# Reading a minibinder's interface with methyltransferase H, swap by swap

The target is ribosomal RNA large subunit methyltransferase H from a Gemmatimonadota bacterium: MKITAIVVGRASAPMKDAVLEYETRVGRYWKFKVIEVASGGERGAKAHADRTIAAEEALLMARLPERAQIVALTRTGRGMSSPDLAGYLQDHALHSTAEVCFVIGGAFGLGTGILDRADKQWSLSEATLPHEMARLVLAEQLYRAGTIVKNEPYHKKAAR

The starting design is a 78-residue minibinder: GLSPAEKLERIIKSINEVADIMADFIEIVKKRSREKAEELMENAMELVKEQLELEGLSEEEIKKQLEKIRKKFEKALS

Modelled complex:
């Protein structure tokens, strides 16, 4: 089973090296790739949110796999514990799901086209995470899920 | 649902979980370069501060959390 993360933006300082480290670790347990799409507007600029969301949505939709479970990362989605995520991925692997695709929006979030297409909406945190932090947390959670599936210790703090 | 106090506790917990991941990475970077690990720590502290401000915590609570997180990062550098 293939896992893909489609993310708006690039990994950048100060998070870049941490993001790349954990994304490499994900590859130890999963067939994993990341697709970066361009941001629809300037960070911190007086960009129109609707125009930015629409531009990013077009790029995200063009990259969505045709036959995948789409998981949209949204603050308003439902939470999953690390065992829940591990179980979710295992169930899909057992049901011959070809691909699970996680989608992270830009500064203004995901548009309704992505949300309507999504098979699941997942909230990583009660906090409103910037998309770079969301990308780091996603990678760490996928790595942690892999260690749970393989019954490998990740340190005692993995009990969250 | 959740009371305002319960929401705040969960927000603080979530930010500390991110800080834990960053502390683990600071420790990895330190093995190659203490200078780069110190730079990473200061940049990570700035990101955490911005996040706490976005969540609307009081200045007193932000200062408290930043002190705790800085100690966590300093331990990773030790």
């Amino acid at each position: 089973m293939k896992i893909t993360a489609i993310v708006v933006g690039r990994a950048s300082a100060p998070m870049k090296d941490a993001v790349l480290e954990y994304e490499t670790r994900v590859g130890r347990y999963w067939k994993f790739k990341v697709i970066e799409v361009a941001s629809g507007g300037e960070r911190g600029a007086k960009a129109h949110a609707d125009r930015t969301i629409a531009a990013e949505e077009a790029l995200l939709m063009a990259r969505l796999p045709e036959r995948a479970q789409i998981v949209a990362l949204t603050r308003t989605g439902r939470g999953m514990s690390s065992p829940d995520l591990a179980g979710y991925l295992q169930d899909h692997a057992l049901h011959s799901t070809a691909e699970v695709c996680f989608v992270i929006g830009g500064a203004f979030g995901l548009g309704t086209g992505i949300l309507d297409r999504a098979d699941k909406q997942w909230s990583l945190s009660e906090a409103t995470l910037p998309h770079e932090m969301a990308r780091l947390v996603l990678a760490e959670q996928l790595y942690r899920a892999g260690t749970i599936v393989k019954n490998e210790p990740y340190h005692k703090k993995a009990a969250r | 649902g959740l009371s305002p106090a319960e929401k705040l506790e969960r927000i603080i917990k979530s930010i500390n979980e991110v800080a834990d991941i960053m502390a683990d990475f600071i420790e990895i970077v330190k093995k190659r370069s203490r200078e780069k690990a110190e730079e990473l720590m200061e940049n990570a502290m700035e990101l955490v501060k911005e996040q706490l401000e976005l969540e609307g915590l009081s200045e007193e609570e932000i200062k408290k959390q930043l002190e705790k997180i800085r100690k966590k990062f300093e331990k990773a550098l030790s």

The binder lays two helices across a site made of target helices and a loop. The target's helices offer nonpolar side chains, including Pro14, Met15, Met133 and Leu136, bordered by acidic ones. Its loop, from Ser125 to Pro130, offers hydrogen-bonding groups.

All structures and binding effects described here are computed predictions, not measurements. Each variant is made from, and compared with, the best design so far: the incumbent. Swaps always refer to the binder.

## 1. N43K

Does predicted binding drop with N43K?

Result: No, it climbs sharply.

On binder helix 2, Asn43 rests against target Pro14. The longer lysine keeps that contact, reaches target Met15 and forms a salt bridge with target Glu132. A hydrocarbon stem with a positive tip plausibly suits this nonpolar patch and its acidic edge, though contacts also shift along helix 1. N43K is carried forward.

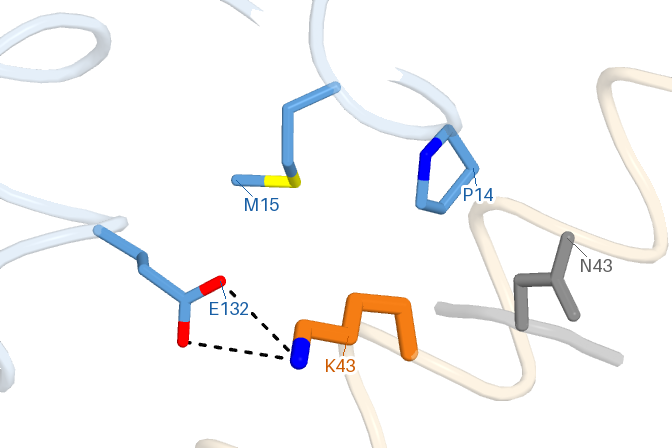
N43K, with the old side chain in gray, the new one in orange, and target Pro14, Met15 and Glu132 in blue. Only one of the repeated predictions is pictured each time, with dashes for its possible hydrogen bonds; the text follows the consensus of the predictions, so the two can differ.

## 2. I21Y+I28N+L47Y

Does I21Y+I28N+L47Y improve recognition of the target?

Result: No, predicted recognition is far worse.

In the incumbent, binder Ile21 touches target Glu140 and Arg160, binder Ile28 lies near target Tyr22, and binder Leu47 nestles among target Met15, Pro130, Glu132 and Met133. The variant cannot be placed reliably on the target. Bulky tyrosines may crowd the interface, and asparagine may weaken a nonpolar contact, but no single swap can be blamed.

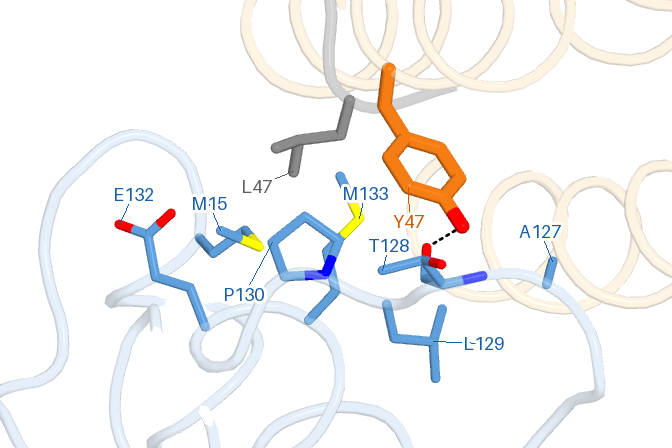
L47Y, with target residues including Met15, Pro130, Glu132 and Met133.

## 3. I28L

Is I28L likely to gain or lose affinity?

Result: Likely neither; predicted affinity holds.

At this helix 1 position, leucine meets target Glu21, Tyr22 and Arg25 just as isoleucine does. The spot appears to accept either branching pattern. The incumbent keeps Ile28.

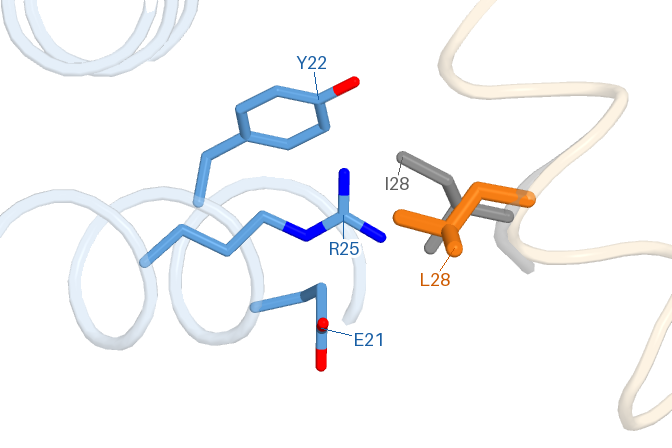
I28L beside target Glu21, Tyr22 and Arg25.

## 4. D24W

Judge the D24W variant: does binding drop?

Result: Yes, modelled binding drops steeply.

Binder Asp24, on helix 1, forms a salt bridge with target Lys157, although it also sits near the like-charged target Glu140. Tryptophan instead hydrogen-bonds to target Tyr22 and leans on target Tyr154 and His155. Elsewhere, binder Lys43 loses its salt bridge, and binder Ile28 and Glu50 lose contacts. The ring's new interactions apparently fail to repay what it disrupts, so Asp24 stays.

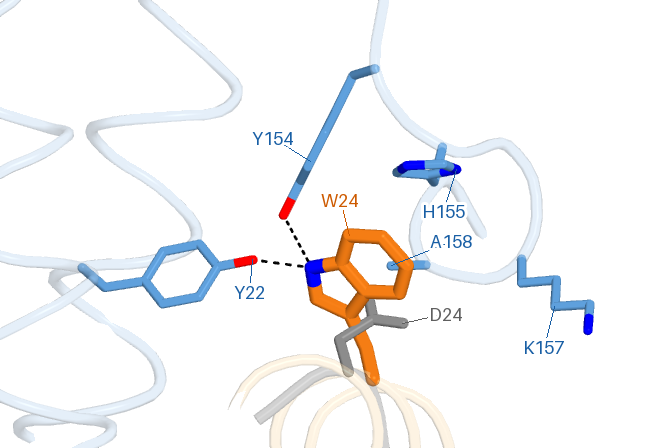
D24W with target Tyr22, Tyr154, His155 and Lys157.

## 5. L47I

Does L47I confer better recognition?

Result: No, computed recognition worsens greatly.

On binder helix 2, isoleucine still touches target Pro130 and Met133, but gives up leucine's contacts with target Met15 and Glu132. The side chains are isomers, so shape is the likely cause: isoleucine branches nearer the backbone and seems less able to span this patch. Leu47 stays.

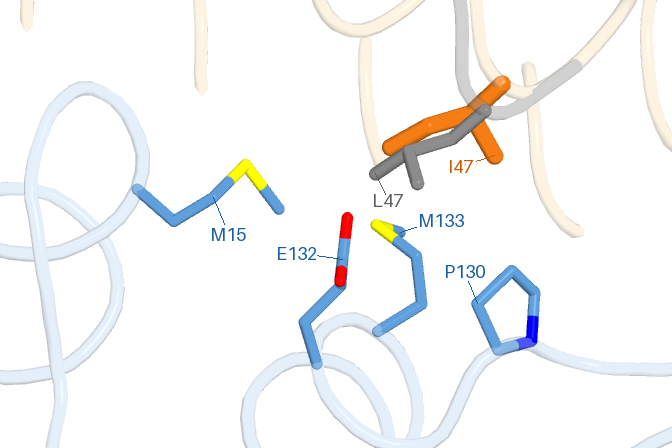
L47I among target Met15, Pro130, Glu132 and Met133.

## 6. E39L

Should we expect E39L to gain or lose affinity?

Result: Neither; predicted affinity is about the same.

Binder Glu39, on helix 2, only grazes target Pro14, and leucine does likewise. With so little surface to bury, a greasier side chain probably has little to offer. The incumbent stands.

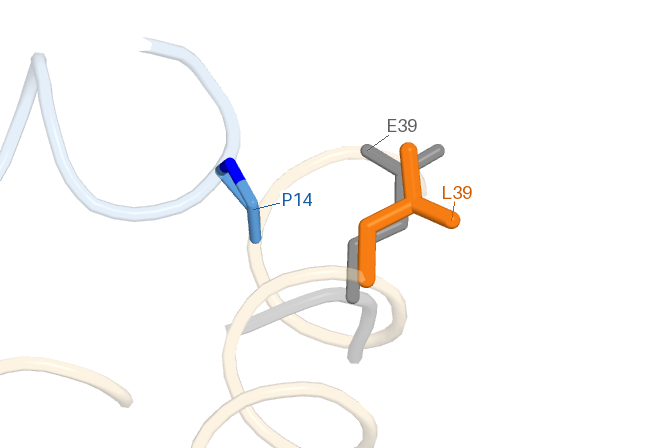
E39L next to target Pro14.

## 7. R32K+K36M+E55R

Does binding drop with R32K+K36M+E55R?

Result: Yes, it is predicted to fall a long way.

In the incumbent, binder Arg32 and Lys36 form salt bridges with target Glu21 and Asp17, respectively, while binder Glu55 hydrogen-bonds to target Thr128. Methionine removes a charge and Arg55 reverses another, so disrupted polar pairing is a reasonable guess. The variant yields no trustworthy bound structure to check this against, and it is set aside.

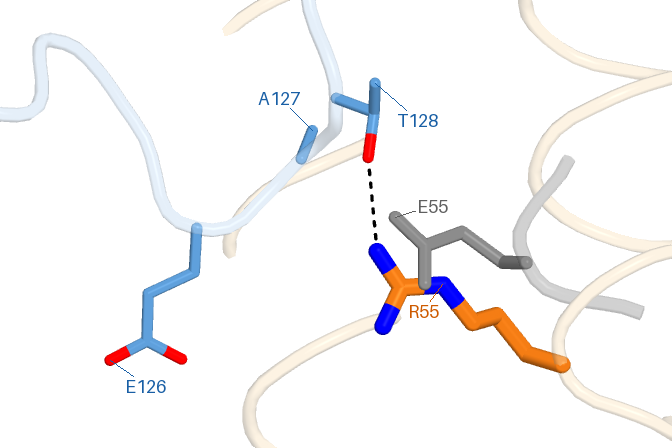
E55R with target Glu126, Ala127 and Thr128.

## 8. F25Y+Q51S+E55S

Does F25Y+Q51S+E55S improve recognition?

Result: Yes, predicted recognition improves.

On binder helix 1, Phe25 contacts target Ala18, Tyr22, Leu136 and Glu140. Tyrosine trades the last two for target Asp17 and Glu21, and hydrogen-bonds to the backbone of target Asp17 and Ala18. On helix 2, both serines preserve their predecessors' hydrogen bonds to the target Thr128 backbone. Binder Arg10, Ile11 and Ser14 also pick up target Glu126.

The added hydroxyl may help, or shorter side chains may let the loop settle closer; the credit cannot be divided. All three swaps are carried forward.

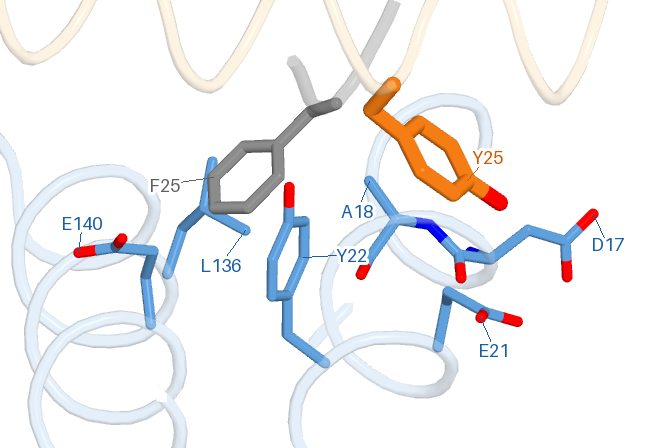
F25Y with target Asp17, Ala18, Glu21, Tyr22, Leu136 and Glu140.

## 9. I11F

Is I11F likely to gain or lose affinity?

Result: It is predicted to lose affinity.

Binder Ile11, on helix 1, lies against Glu126 and Ala127 of the target loop. Phenylalanine retains only Ala127. Its broad, rigid ring may fit the loop poorly, though the contacts alone do not settle the cause. Ile11 stays.

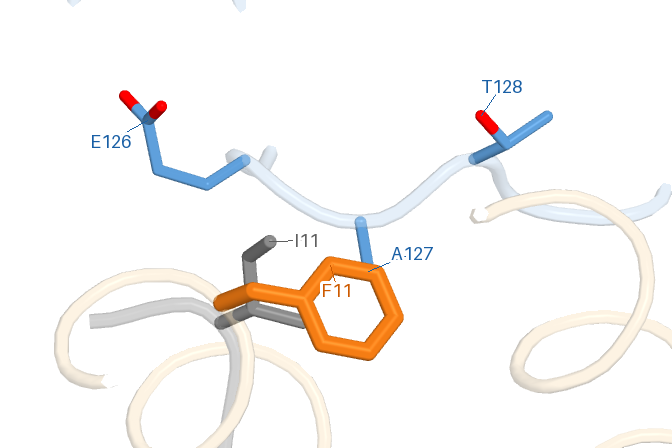
I11F beside target Glu126, Ala127 and Thr128.

## 10. S51I

Judge the S51I variant: does binding drop?

Result: Yes, computed binding drops sharply.

Binder Ser51 hydrogen-bonds to the target Thr128 backbone and touches target Met133. Isoleucine adds contacts with target Leu129 and Pro130 but cannot make that bond, and binder Val18 parts from target Val137. Covering a polar backbone group while removing its partner probably costs more than the extra packing returns. Ser51 stays.

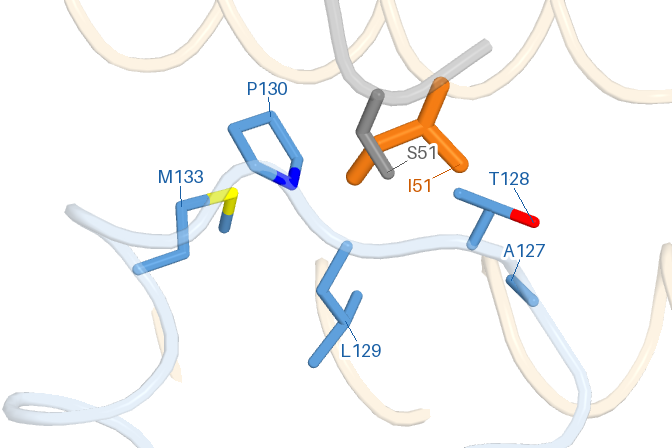
S51I with target Ala127, Thr128, Leu129, Pro130 and Met133.

## 11. M22L+V48F+S51Q

Does M22L+V48F+S51Q confer better recognition?

Result: No, modelled recognition is much worse.

On binder helix 1, Leu22 keeps methionine's contact with target Met15 but exchanges target Met133 for Leu136. On helix 2, Phe48 presses against target Met133, which valine only brushed. Binder Gln51 touches target Pro130 without bonding to the Thr128 backbone, while binder Leu47 and Glu50 lose that proline and binder Lys43 loses its salt bridge.

Glutamine makes the backbone bond in the starting design, so its new surroundings may be at fault, perhaps through crowding. None of these swaps is kept.

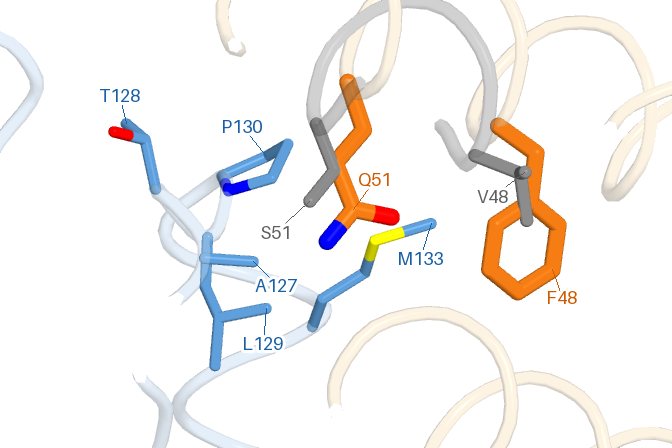
S51Q and V48F with target Ala127 through Pro130 and Met133.

## 12. S55N

Should we expect S55N to gain or lose affinity?

Result: Neither; computed affinity holds about steady.

Asparagine preserves serine's hydrogen bond to the target Thr128 backbone and adds packing against target Ala127 and Thr128. Keeping the bond may matter more here than adding surface. The incumbent retains Ser55.

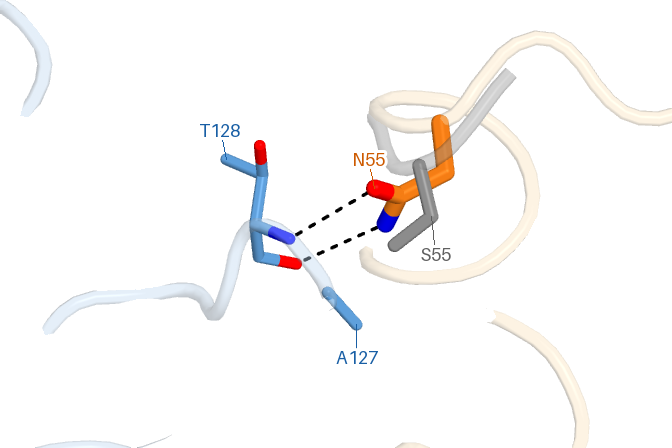
S55N beside target Ala127 and Thr128.

## 13. L47A

Does binding drop with L47A?

Result: Yes, predicted binding drops.

Binder Leu47 spans target Met15, Pro130 and Met133. Alanine misses Met15 and scarcely reaches the others, probably leaving a gap; the binder's Lys43 salt bridge also goes. Isoleucine lost Met15 too, which suggests that leucine's reach matters. Leu47 stays.

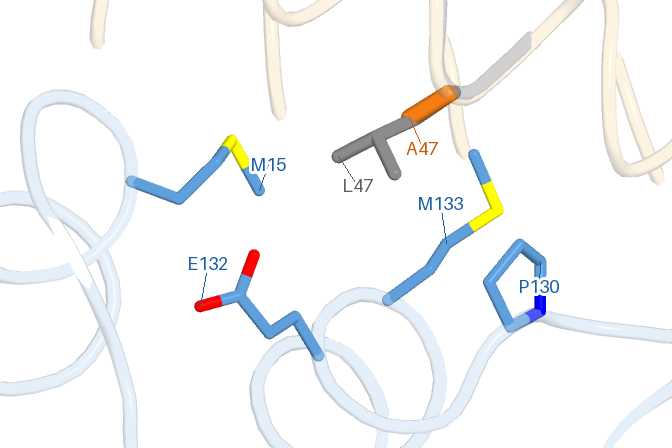
L47A among target Met15, Pro130, Glu132 and Met133.

## 14. R10K+I21K+L54Y

Does R10K+I21K+L54Y improve recognition?

Result: No, recognition is predicted to worsen.

Binder positions 10 and 54 keep their respective target partners, Glu126 and Thr128. Binder Ile21 lies against target Tyr22, Leu136 and Glu140; lysine abandons the first two and forms a salt bridge with Glu140, close to the positive target Arg144. Lost packing and repulsion could outweigh that bridge, although this swap is not tested alone. The incumbent stands.

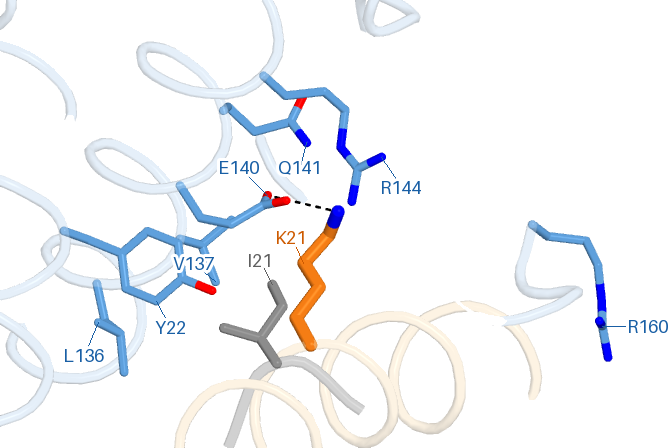
I21K with target residues including Tyr22, Leu136, Glu140 and Arg144.

## 15. I11L

Is I11L likely to gain or lose affinity?

Result: Likely neither; modelled affinity is about the same.

Leucine keeps target Ala127 and loses target Glu126, just as phenylalanine did. That lost contact is therefore unlikely to explain the phenylalanine result by itself, leaving size or shape as the better guess. The incumbent keeps Ile11.

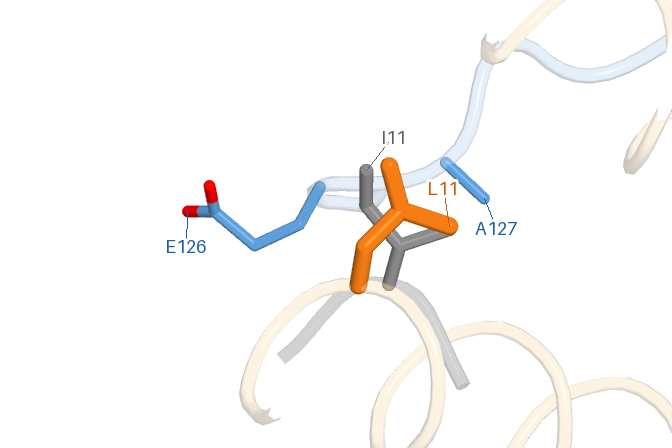
I11L beside target Glu126 and Ala127.

## 16. L40F

Judge the L40F variant: does binding drop?

Result: No, predicted binding climbs.

Binder Leu40, on helix 2, covers target Pro14 and Met15. Phenylalanine covers both and extends to target Ala18, plausibly burying more nonpolar surface. The gain comes even though binder Arg32 approaches the like-charged target Arg25 and binder Lys43 loses its salt bridge with target Glu132, so that bridge appears dispensable. L40F is kept.

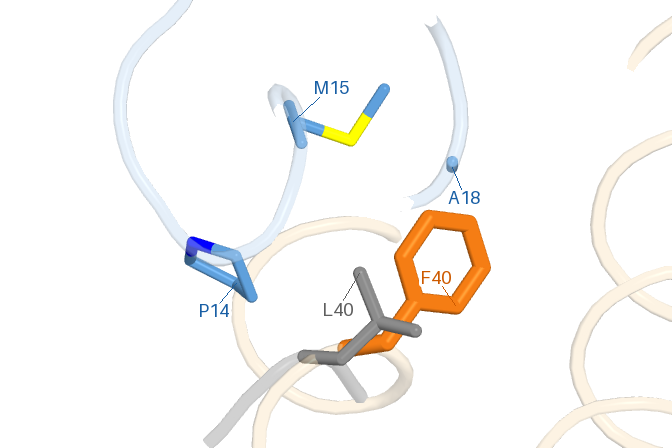
L40F with target Pro14, Met15 and Ala18.

## The overall best

The best design carries F25Y+L40F+N43K+Q51S+E55S. Its interface is modelled with confidence, and it is predicted to bind far better than the start.

Its sequence is: GLSPAEKLERIIKSINEVADIMADYIEIVKKRSREKAEEFMEKAMELVKESLELSGLSEEEIKKQLEKIRKKFEKALS

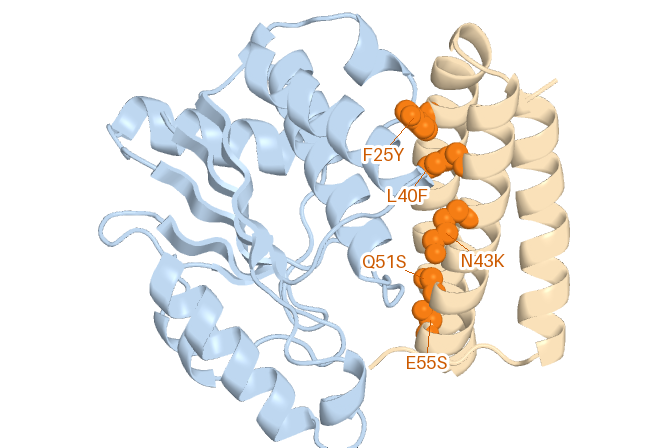
The whole final complex, with the target in pale blue, the binder in pale orange and side chains that differ from the start as orange spheres.

## What this target wants

The predictions favor well-fitted cover for the target's nonpolar patch. Binder Phe40 and Lys43 both lie over target Pro14 and Met15, and each helps as a single swap. Binder position 47 prefers leucine, spanning target Met15, Pro130 and Met133, over isoleucine or alanine.

At the target loop, they favor polar side chains that hydrogen-bond to the Thr128 backbone: serine at binder position 51, and serine or asparagine at 55. Binder position 11 does better with isoleucine or leucine than with phenylalanine.

Along helix 1, the best model sets the binder's nonpolar Val18, Ile21 and Met22 against the target helix bearing Met133, Leu136 and Val137. Binder Tyr25, which arrived with other swaps, ends up packed against target Ala18, Glu21 and Tyr22 without its earlier hydrogen bonds, while binder Arg32 pairs with target Glu21. Binder positions 28 and 39 tolerate leucine without benefiting.

The predictions argue against tryptophan at binder position 24, isoleucine at 51 and, less certainly, lysine at 21. Each makes new contacts, but at the expense of interactions that seem to suit this target better.